The surface covered by this 92-residue minibinder combined stretches of helix, the loops beside them and the C-terminal tail of its target, an antitoxin Xre/MbcA/ParS-like toxin-binding domain-containing protein from Rhodoferax ferrireducens. Every structure and binding outcome described here came from computation rather than experiment.

Target sequence: MNSPKGTASPHDAAFDTLLAIAHQMLQDNADAQAMDFDVVTWLTTWIEQPLPALGGVTPASLMVTQAGVELVSDVLKSMASGAYR

Starting binder: PGLFELFKELDEKESKRLVALAIASLSFLLALVKSSKGKKYRRKYLRLVRRNQRNYRSAVYKHITDEEEREEILEALDKDFNELIDYIEALD

This is the structural model for those sequences.
Amino acid sequence: MNSPKGTASPHDAAFDTLLAIAHQMLQDNADAQAMDFDVVTWLTTWIEQPLPALGGVTPASLMVTQAGVELVSDVLKSMASGAYR
Amino acid sequence: PGLFELFKELDEKESKRLVALAIASLSFLLALVKSSKGKKYRRKYLRLVRRNQRNYRSAVYKHITDEEEREEILEALDKDFNELIDYIEALD
């Protein structure tokens, strides 16, 4: 069982991509106050929520393809900046 | 009426997408505000929420060409963002 570290599956790699985006969001907008925000827990829950921005599907359902990860990434980036694309 | 009610009425694809993203942004901002206990970060939260409101208002003017639809979206956007601002201002 004990590979040196867990091997990143495609879904784990997708989650890490989104997590990096979420961290950047907090750095850009809420540097000091982000210390209390558990972004990992929030993101874990968020990817299971049906989103109107995705036509009612969950981010997790899209995170199985590169195109799906890009769609979810765009939603996440838009949330942070208020910049509609 | 708020953004979620308006979203259900809208048919135009770009308007629906813009409103859906505003809903997502408000949900995230509320989660952020609720995660921090109390008024320690009130000013920072207000700046962040107001900046997001300003940015979405700008996006409405830039991307929504129908005047009547634009006013409907702005009204719903301001209603929901102002409610979050009121919530933050009421924090103890």
């Amino acid at each position: 069982m004990n590979s040196p570290k867990g091997t990143a599956s495609p879904h784990d790699a997708a989650f890490d991509t989104l997590l990096a985006i979420a961290h950047q969001m907090l750095q850009d907008n809420a540097d000091a106050q982000a210390m209390d925000f558990d972004v990992v827990t929030w993101l874990t829950t968020w990817i299971e929520q049906p989103l109107p921005a995705l036509g009612g599907v969950t981010p997790a359902s899209l995170m199985v393809t590169q195109a799906g990860v890009e769609l979810v990434s765009d939603v996440l980036k838009s949330m942070a900046s208020g910049a509609y694309r | 009426p708020g953004l979620f009610e308006l979203f259900k009425e809208l048919d135009e694809k770009e308007s629906k997408r813009l409103v859906a993203l505003a809903i997502a942004s408000l949900s995230f901002l509320l989660a952020l505000v609720k995660s921090s206990k109390g008024k320690k970060y009130r000013r920072k939260y207000l700046r962040l929420v107001r900046r997001n409101q300003r940015n979405y208002r700008s996006a409405v003017y830039k991307h929504i060409t129908d005047e009547e639809e634009r006013e409907e979206i702005l009204e719903a956007l301001d209603k929901d963002f102002n409610e979050l601002i009121d919530y933050i201002e009421a924090l103890d």

Each candidate was made from, and compared with, the best design so far, called the reference.

The first candidate carried Phe28Trp/Tyr56Phe. In the binder's second helix, Phe28 lay against target Met25, Phe37, Trp42 and Met79, while Tyr56 in the third met target Gly82. The pair was predicted to improve binding and became the reference. Trp28 kept those neighbours and added target Leu26 and Ala80, and Phe56 stayed on Gly82. The larger ring probably filled this hydrophobic patch better, though neither substitution was tested alone.

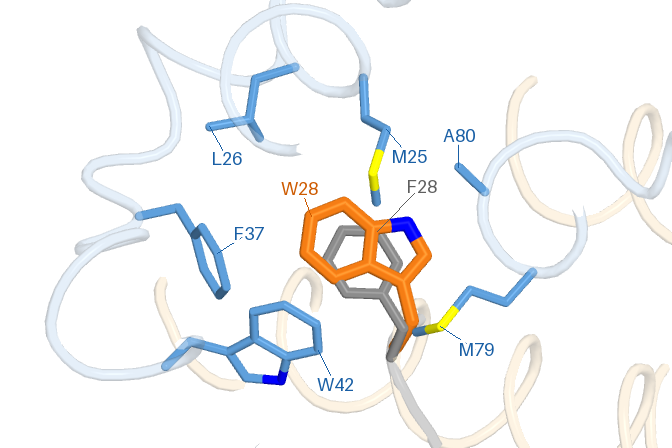
Phe28Trp, with the old side chain gray, the new one orange, and target residues including Met25, Leu26, Trp42 and Met79 blue. The close-ups each come from a single predicted structure, whose polar contacts are dashed; a bond that most other predictions lack is treated as absent in the text.

Leu18Asn/Leu32Tyr replaced two second-helix leucines that rested on target Tyr84 and Phe37, respectively. This was expected to hurt badly. No reliable bound arrangement emerged, so the loss of snug nonpolar packing was only a possible explanation.

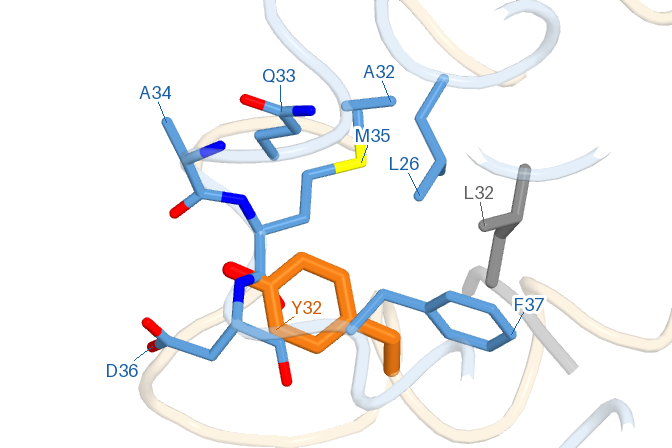
Leu32Tyr laid onto the reference pose, near target Leu26, Met35 and Phe37.

In Arg17Glu/Ala59Leu, both original residues touched target Tyr84, from the second and third helices. Binding was predicted to be severely impaired, and the binder could not be placed with confidence. Either the charge reversal or extra bulk beside the tyrosine might have been responsible.

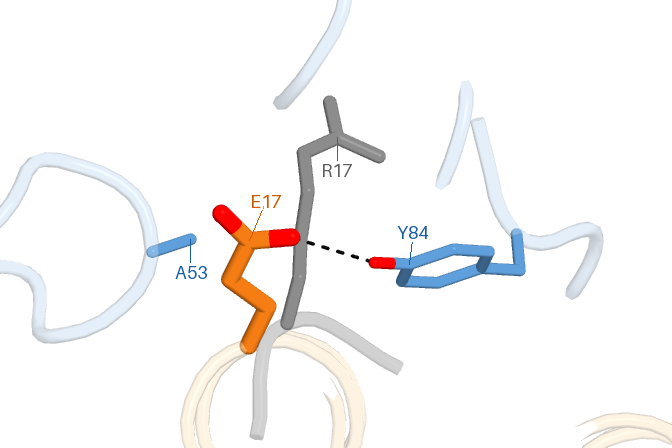
Arg17Glu beside target Ala53 and Tyr84.

Next came Ala24Phe/Phe56Ile, where binder Ala24 had touched target Met79 and Phe56 had covered target Gly82. The candidate was expected to hurt greatly. Its pose was too uncertain to interpret, although a phenyl ring may have needed more room than the alanine site offered.

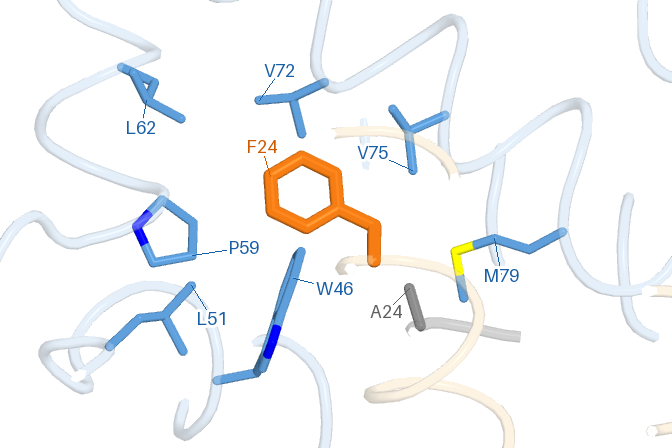
Ala24Phe among target Trp46, Leu51, Val75 and Met79.

Phe7Tyr/Ala24Asp changed a first-helix ring lying on target Pro52, along with the same alanine beside target Met79. It was predicted to improve binding greatly, and both substitutions were carried forward. Tyr7 stayed on Pro52. Asp24 kept Met79, reached target Leu51 and Pro52, and hydrogen-bonded to the backbone of target Ala53. A short carboxylate is well suited to accepting a bond from a loop's backbone amide, which plausibly contributed to the gain.

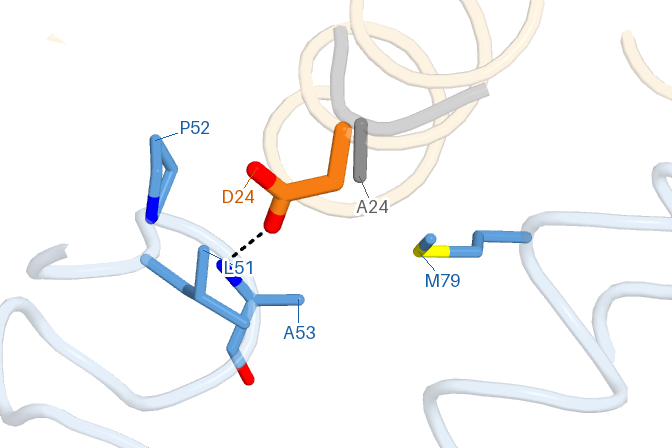
Ala24Asp with target Leu51, Pro52, Ala53 and Met79.

Two aromatic residues became branched aliphatic ones in Tyr7Val/Trp28Ile. Binder Tyr7 had contacted target Pro52, and Trp28 had nestled among target Met25, Trp42, Met79 and Ala80. The change was predicted to impair binding sharply and yielded no trustworthy pose. The smaller side chains perhaps could not span the surfaces the rings had covered.

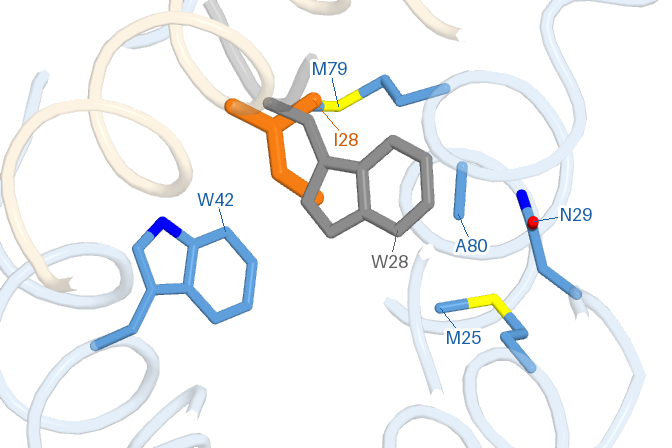
Trp28Ile with target Met25, Asn29, Trp42, Met79 and Ala80.

Leu18Ile/Ala31Asp altered the leucine on target Tyr84 and a second-helix alanine that grazed target Phe37 and Trp42. It was expected neither to help nor to hurt, so the reference stood. Ile18 still met Tyr84, and binder Asp31 hydrogen-bonded to Trp42, but binder Glu14 lost its backbone hydrogen bond to Tyr84. Gain and loss may have cancelled.

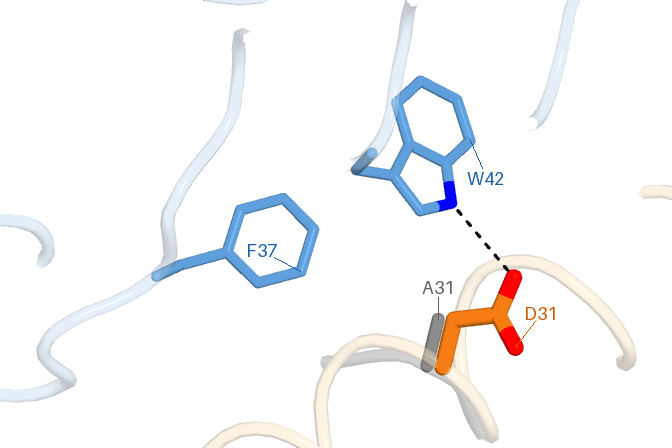
Ala31Asp beside target Phe37 and Trp42.

Tyr45Ile/Leu77Ile involved a third-helix tyrosine against target Met35 and a fourth-helix leucine with no consistent target contact. Predicted binding was essentially unchanged, and the candidate was set aside. Ile45 also reached Met35, suggesting that this contact did not require a ring.

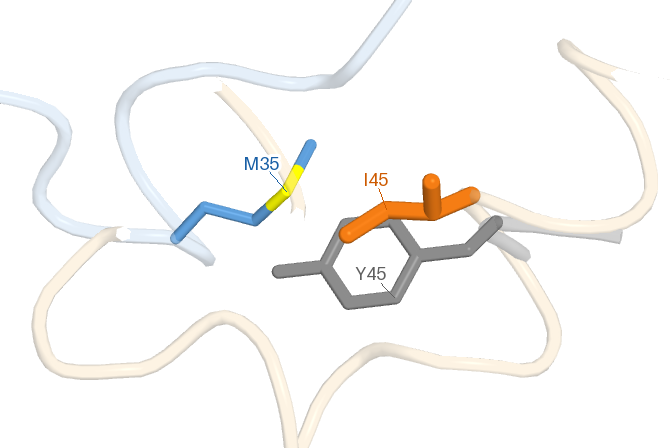
Tyr45Ile next to target Met35.

Tyr45Ile/Leu48Ala paired that same substitution beside target Met35 with the shortening of a leucine that touched target Asn29. This combination was expected to help and became the reference. Ile45 contacted target Ala30 and Met35 and made a main-chain hydrogen bond with the backbone of Asn29. Ala48 still touched Asn29, which gained a hydrogen bond from binder Trp28. Because Tyr45Ile had brought no gain with its previous partner, the smaller residue at 48 probably mattered, perhaps by letting the target settle closer.

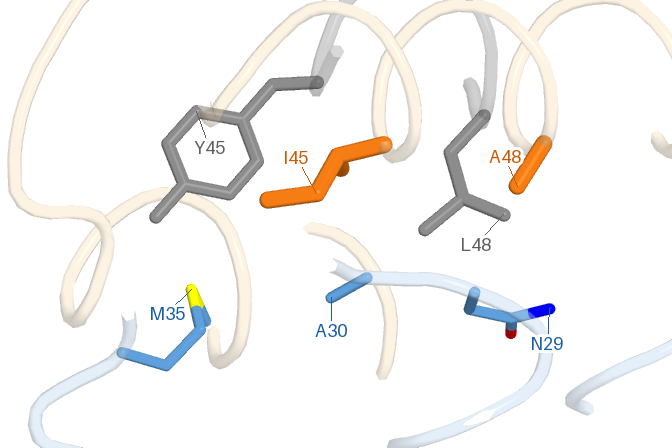
Tyr45Ile/Leu48Ala with target Asn29, Ala30 and Met35.

Glu14Gln/Ala48Val enlarged that alanine beside target Asn29 and neutralized a second-helix glutamate that held target Tyr84 through backbone and side-chain hydrogen bonds. It was predicted to impair binding. Gln14 only brushed Tyr84, and although Val48 stayed on Asn29, the bond from binder Trp28 to that residue disappeared. Either loss could have accounted for the decline.

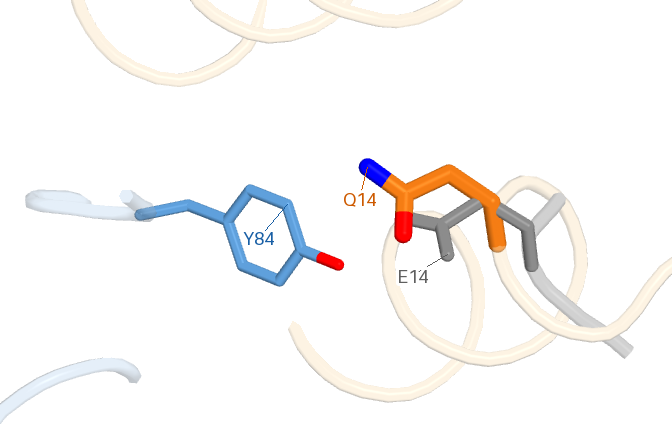
Glu14Gln beside target Tyr84.

Before the substitutions Leu32Phe/Ala59Ser, the leucine sat among target Asn29, Met35 and Phe37, and the alanine touched target Tyr84. The pair was expected to hurt severely. Phe32 traded Asn29 for target Leu26, Ser59 hydrogen-bonded to the backbone of target Gly82 and Tyr84, and binder Trp28 lost its bond to Asn29. The new hydrogen bonds apparently could not offset the disturbed fit.

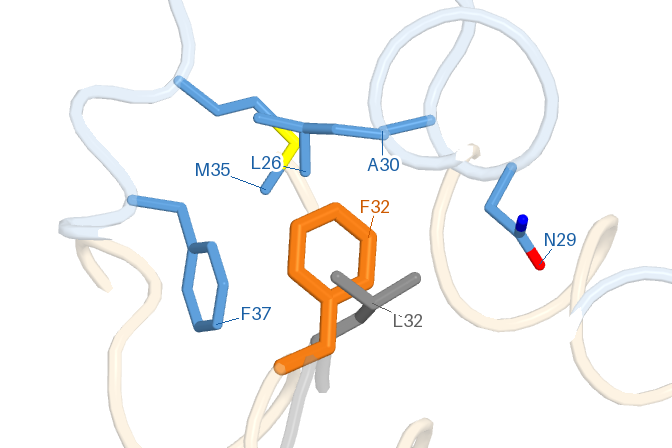
Leu32Phe among target Leu26, Asn29, Met35 and Phe37.

Trp28Phe/His63Tyr changed the tryptophan that filled the hydrophobic patch and bonded to target Asn29, plus a third-helix histidine on target Tyr84. Binding was predicted to be impaired. Phe28 no longer reached target Leu26 or Phe37, and Tyr63 shifted to target Arg85. Phenylalanine lacks both the breadth and the ring NH of tryptophan, a likely part of the cost.

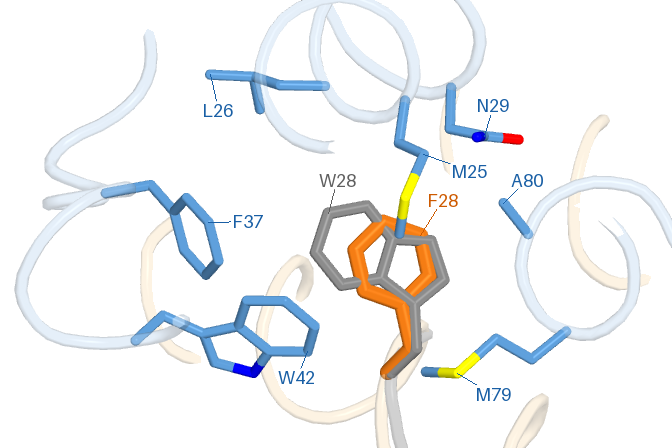
Trp28Phe with target Met25, Leu26, Asn29, Phe37 and Trp42.

In Arg17Asn/Lys37Arg, the arginine by now only skimmed target Tyr84, while the lysine, in a binder loop, lay against target Asp36. No appreciable change in binding was predicted, and neither substitution was kept. Asn17 settled on Tyr84, whereas Arg37 made only glancing contact with target Ala34 and Asp36, seemingly an even exchange.

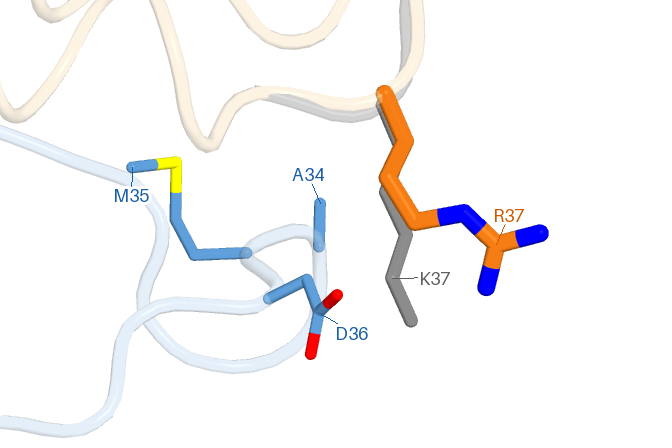
Lys37Arg near target Ala34, Met35 and Asp36.

Ala20Gly/Ser36Ala altered a second-helix alanine on target Pro52 and a loop serine that scarcely reached target Met35. Binding was expected to stay about the same, leaving the reference in place. Gly20 largely let go of Pro52 while Ala36 leaned on Met35, so one small contact may have replaced another.

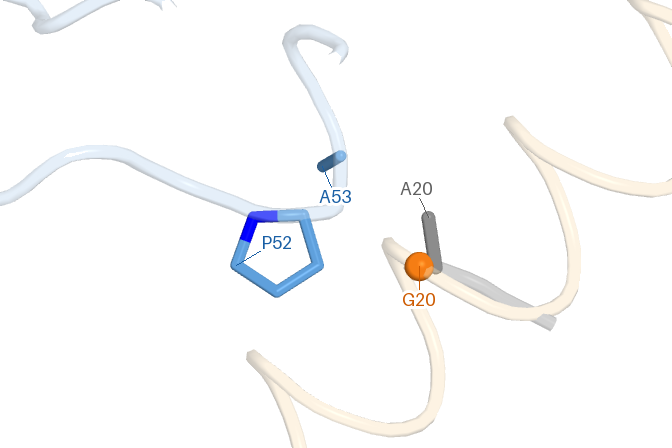
Ala20Gly beside target Pro52 and Ala53.

Leu32Pro/Ala59Val returned to the leucine among target Asn29, Met35 and Phe37 and the alanine on target Tyr84. It was predicted to impair binding heavily, with no dependable complex to inspect. Proline lacks the backbone NH that a helix uses for hydrogen bonding and may have distorted the second helix, while valine may have crowded Tyr84.

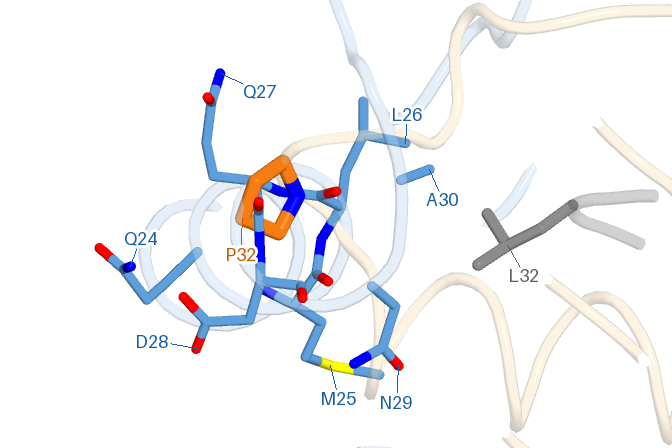
Leu32Pro laid onto the reference pose, near target Met25, Leu26, Asn29 and Ala30.

Glu14Pro/Trp28Phe replaced the binder's hydrogen-bonding partners for target Tyr84 and Asn29, respectively. The candidate was expected to hurt. Pro14 hardly met Tyr84, and Phe28 remained in the hydrophobic patch but lost target Leu26, Phe37 and the bond to Asn29. Both sites probably contributed.

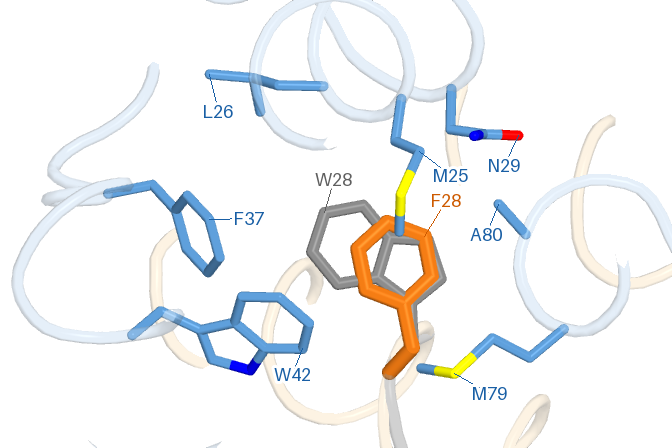
Trp28Phe among target Leu26, Asn29, Phe37, Met79 and Ala80.

Asp24Ala/Ser36Trp changed the aspartate that touched target Pro52 and Met79 and bonded to target Ala53, along with the serine at the edge of target Met35. This was predicted to impair binding. Ala24 retained only Met79, Trp36 made little contact, and binder Ile45 lost its hold on target Asn29, Ala30 and Met35. The result fitted a useful role for Asp24, although the bulky tryptophan might also have unsettled the target loop.

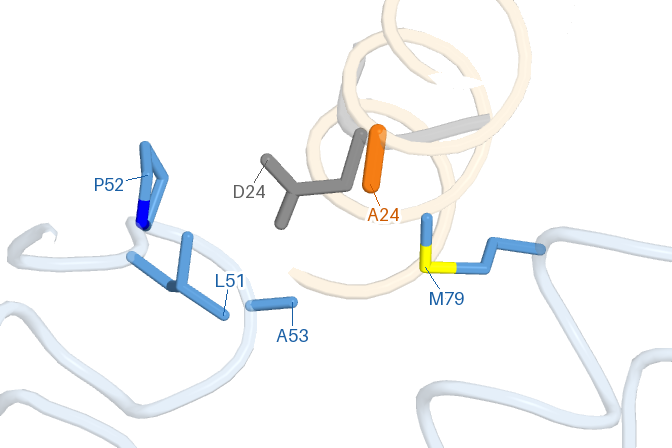
Asp24Ala with target Leu51, Pro52, Ala53 and Met79.

Leu32Gly/Ser35Leu involved two second-helix residues on target Phe37, of which the serine also shared a backbone hydrogen bond with target Asp36. Together the substitutions were expected to hurt a great deal. Leu35 met target Phe37 and Trp42, but Gly32 kept only a faint contact with Phe37. Glycine probably left a gap and loosened the helix.

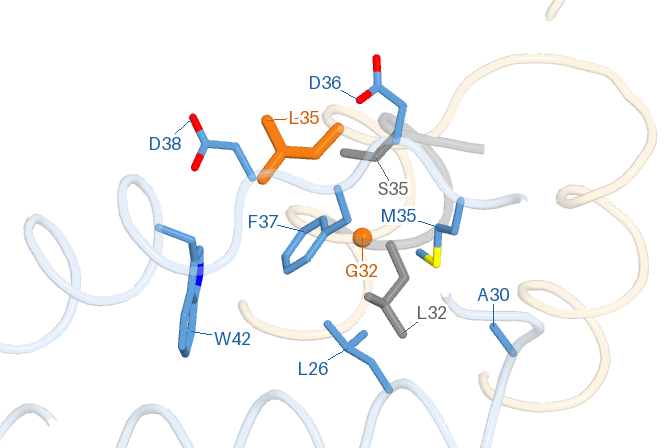
Leu32Gly/Ser35Leu near target Met35, Asp36, Phe37 and Trp42.

Leu21Gln/Leu32Glu made two second-helix leucines polar, the first lying on target Ser78, Met79 and Tyr84, the second on target Asn29, Met35 and Phe37. Binding was predicted to be strongly impaired. Gln21 hydrogen-bonded to Ser78 and the backbone of target Arg85, and Glu32 to Asn29, but their contacts with Met79, Met35 and Phe37 vanished. The new bonds likely could not repay the lost packing and the cost of stripping water from polar groups.

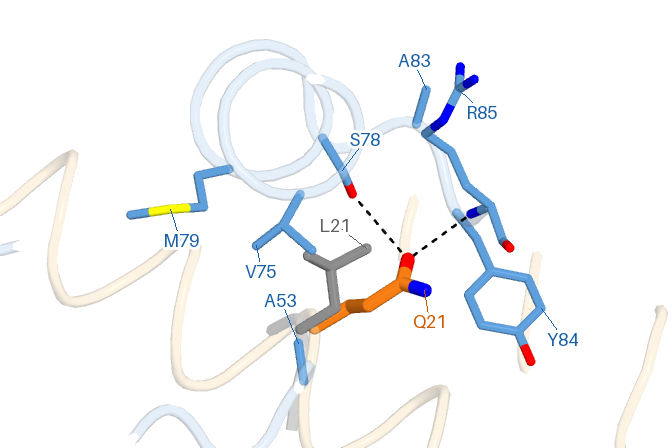
Leu21Gln with target Ser78, Met79, Tyr84 and Arg85.

The best design overall was therefore the ninth candidate, which carried Phe7Tyr/Ala24Asp/Phe28Trp/Tyr45Ile/Leu48Ala/Tyr56Phe relative to the start. It was predicted to improve binding greatly over the starting binder, and its interface was modelled with confidence.

Final binder: PGLFELYKELDEKESKRLVALAIDSLSWLLALVKSSKGKKYRRKILRAVRRNQRNFRSAVYKHITDEEEREEILEALDKDFNELIDYIEALD

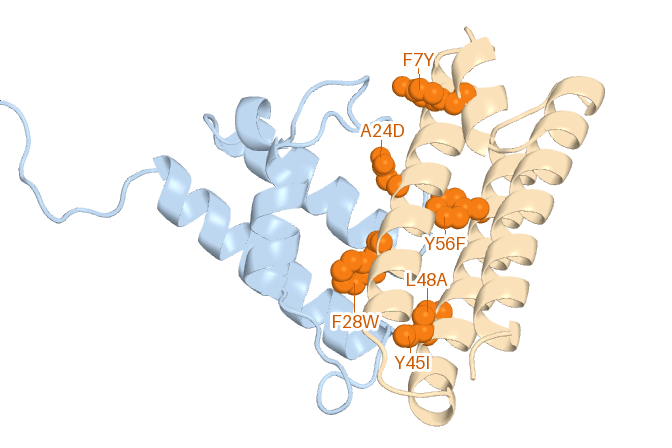
The whole final complex, with the target pale blue, the binder pale orange and the substituted side chains as orange spheres.

Against this target, the predictions favored a second helix with a closely fitted hydrophobic face. It placed Trp28 in the patch around target Met25, Phe37, Trp42 and Met79, Leu32 against target Met35 and Phe37, and Leu21 between target Met79 and Tyr84. Around that face they favored specific polar contacts, from binder Asp24 to the backbone of target Ala53 and from binder Glu14 to target Tyr84. Binder Ser25, Arg51, Asn52 and Asn55 bonded to the target backbone from Met79 to Ser81 but were never varied. The preferred designs also had an aromatic ring at binder position 7, leucine or isoleucine at 18, isoleucine at 45 together with alanine at 48, and alanine at 59.

The predictions disfavored shrinking binder Trp28, replacing Glu14, making positions 18 or 21 polar, putting a large ring at 24 and enlarging Ala59. Every candidate that replaced Leu32 fared far worse, whether the newcomer was aromatic, charged, glycine or proline. Because substitutions always came in pairs, these preferences remained inferences, but the pattern favored adding hydrogen bonds only where the hydrophobic packing survived.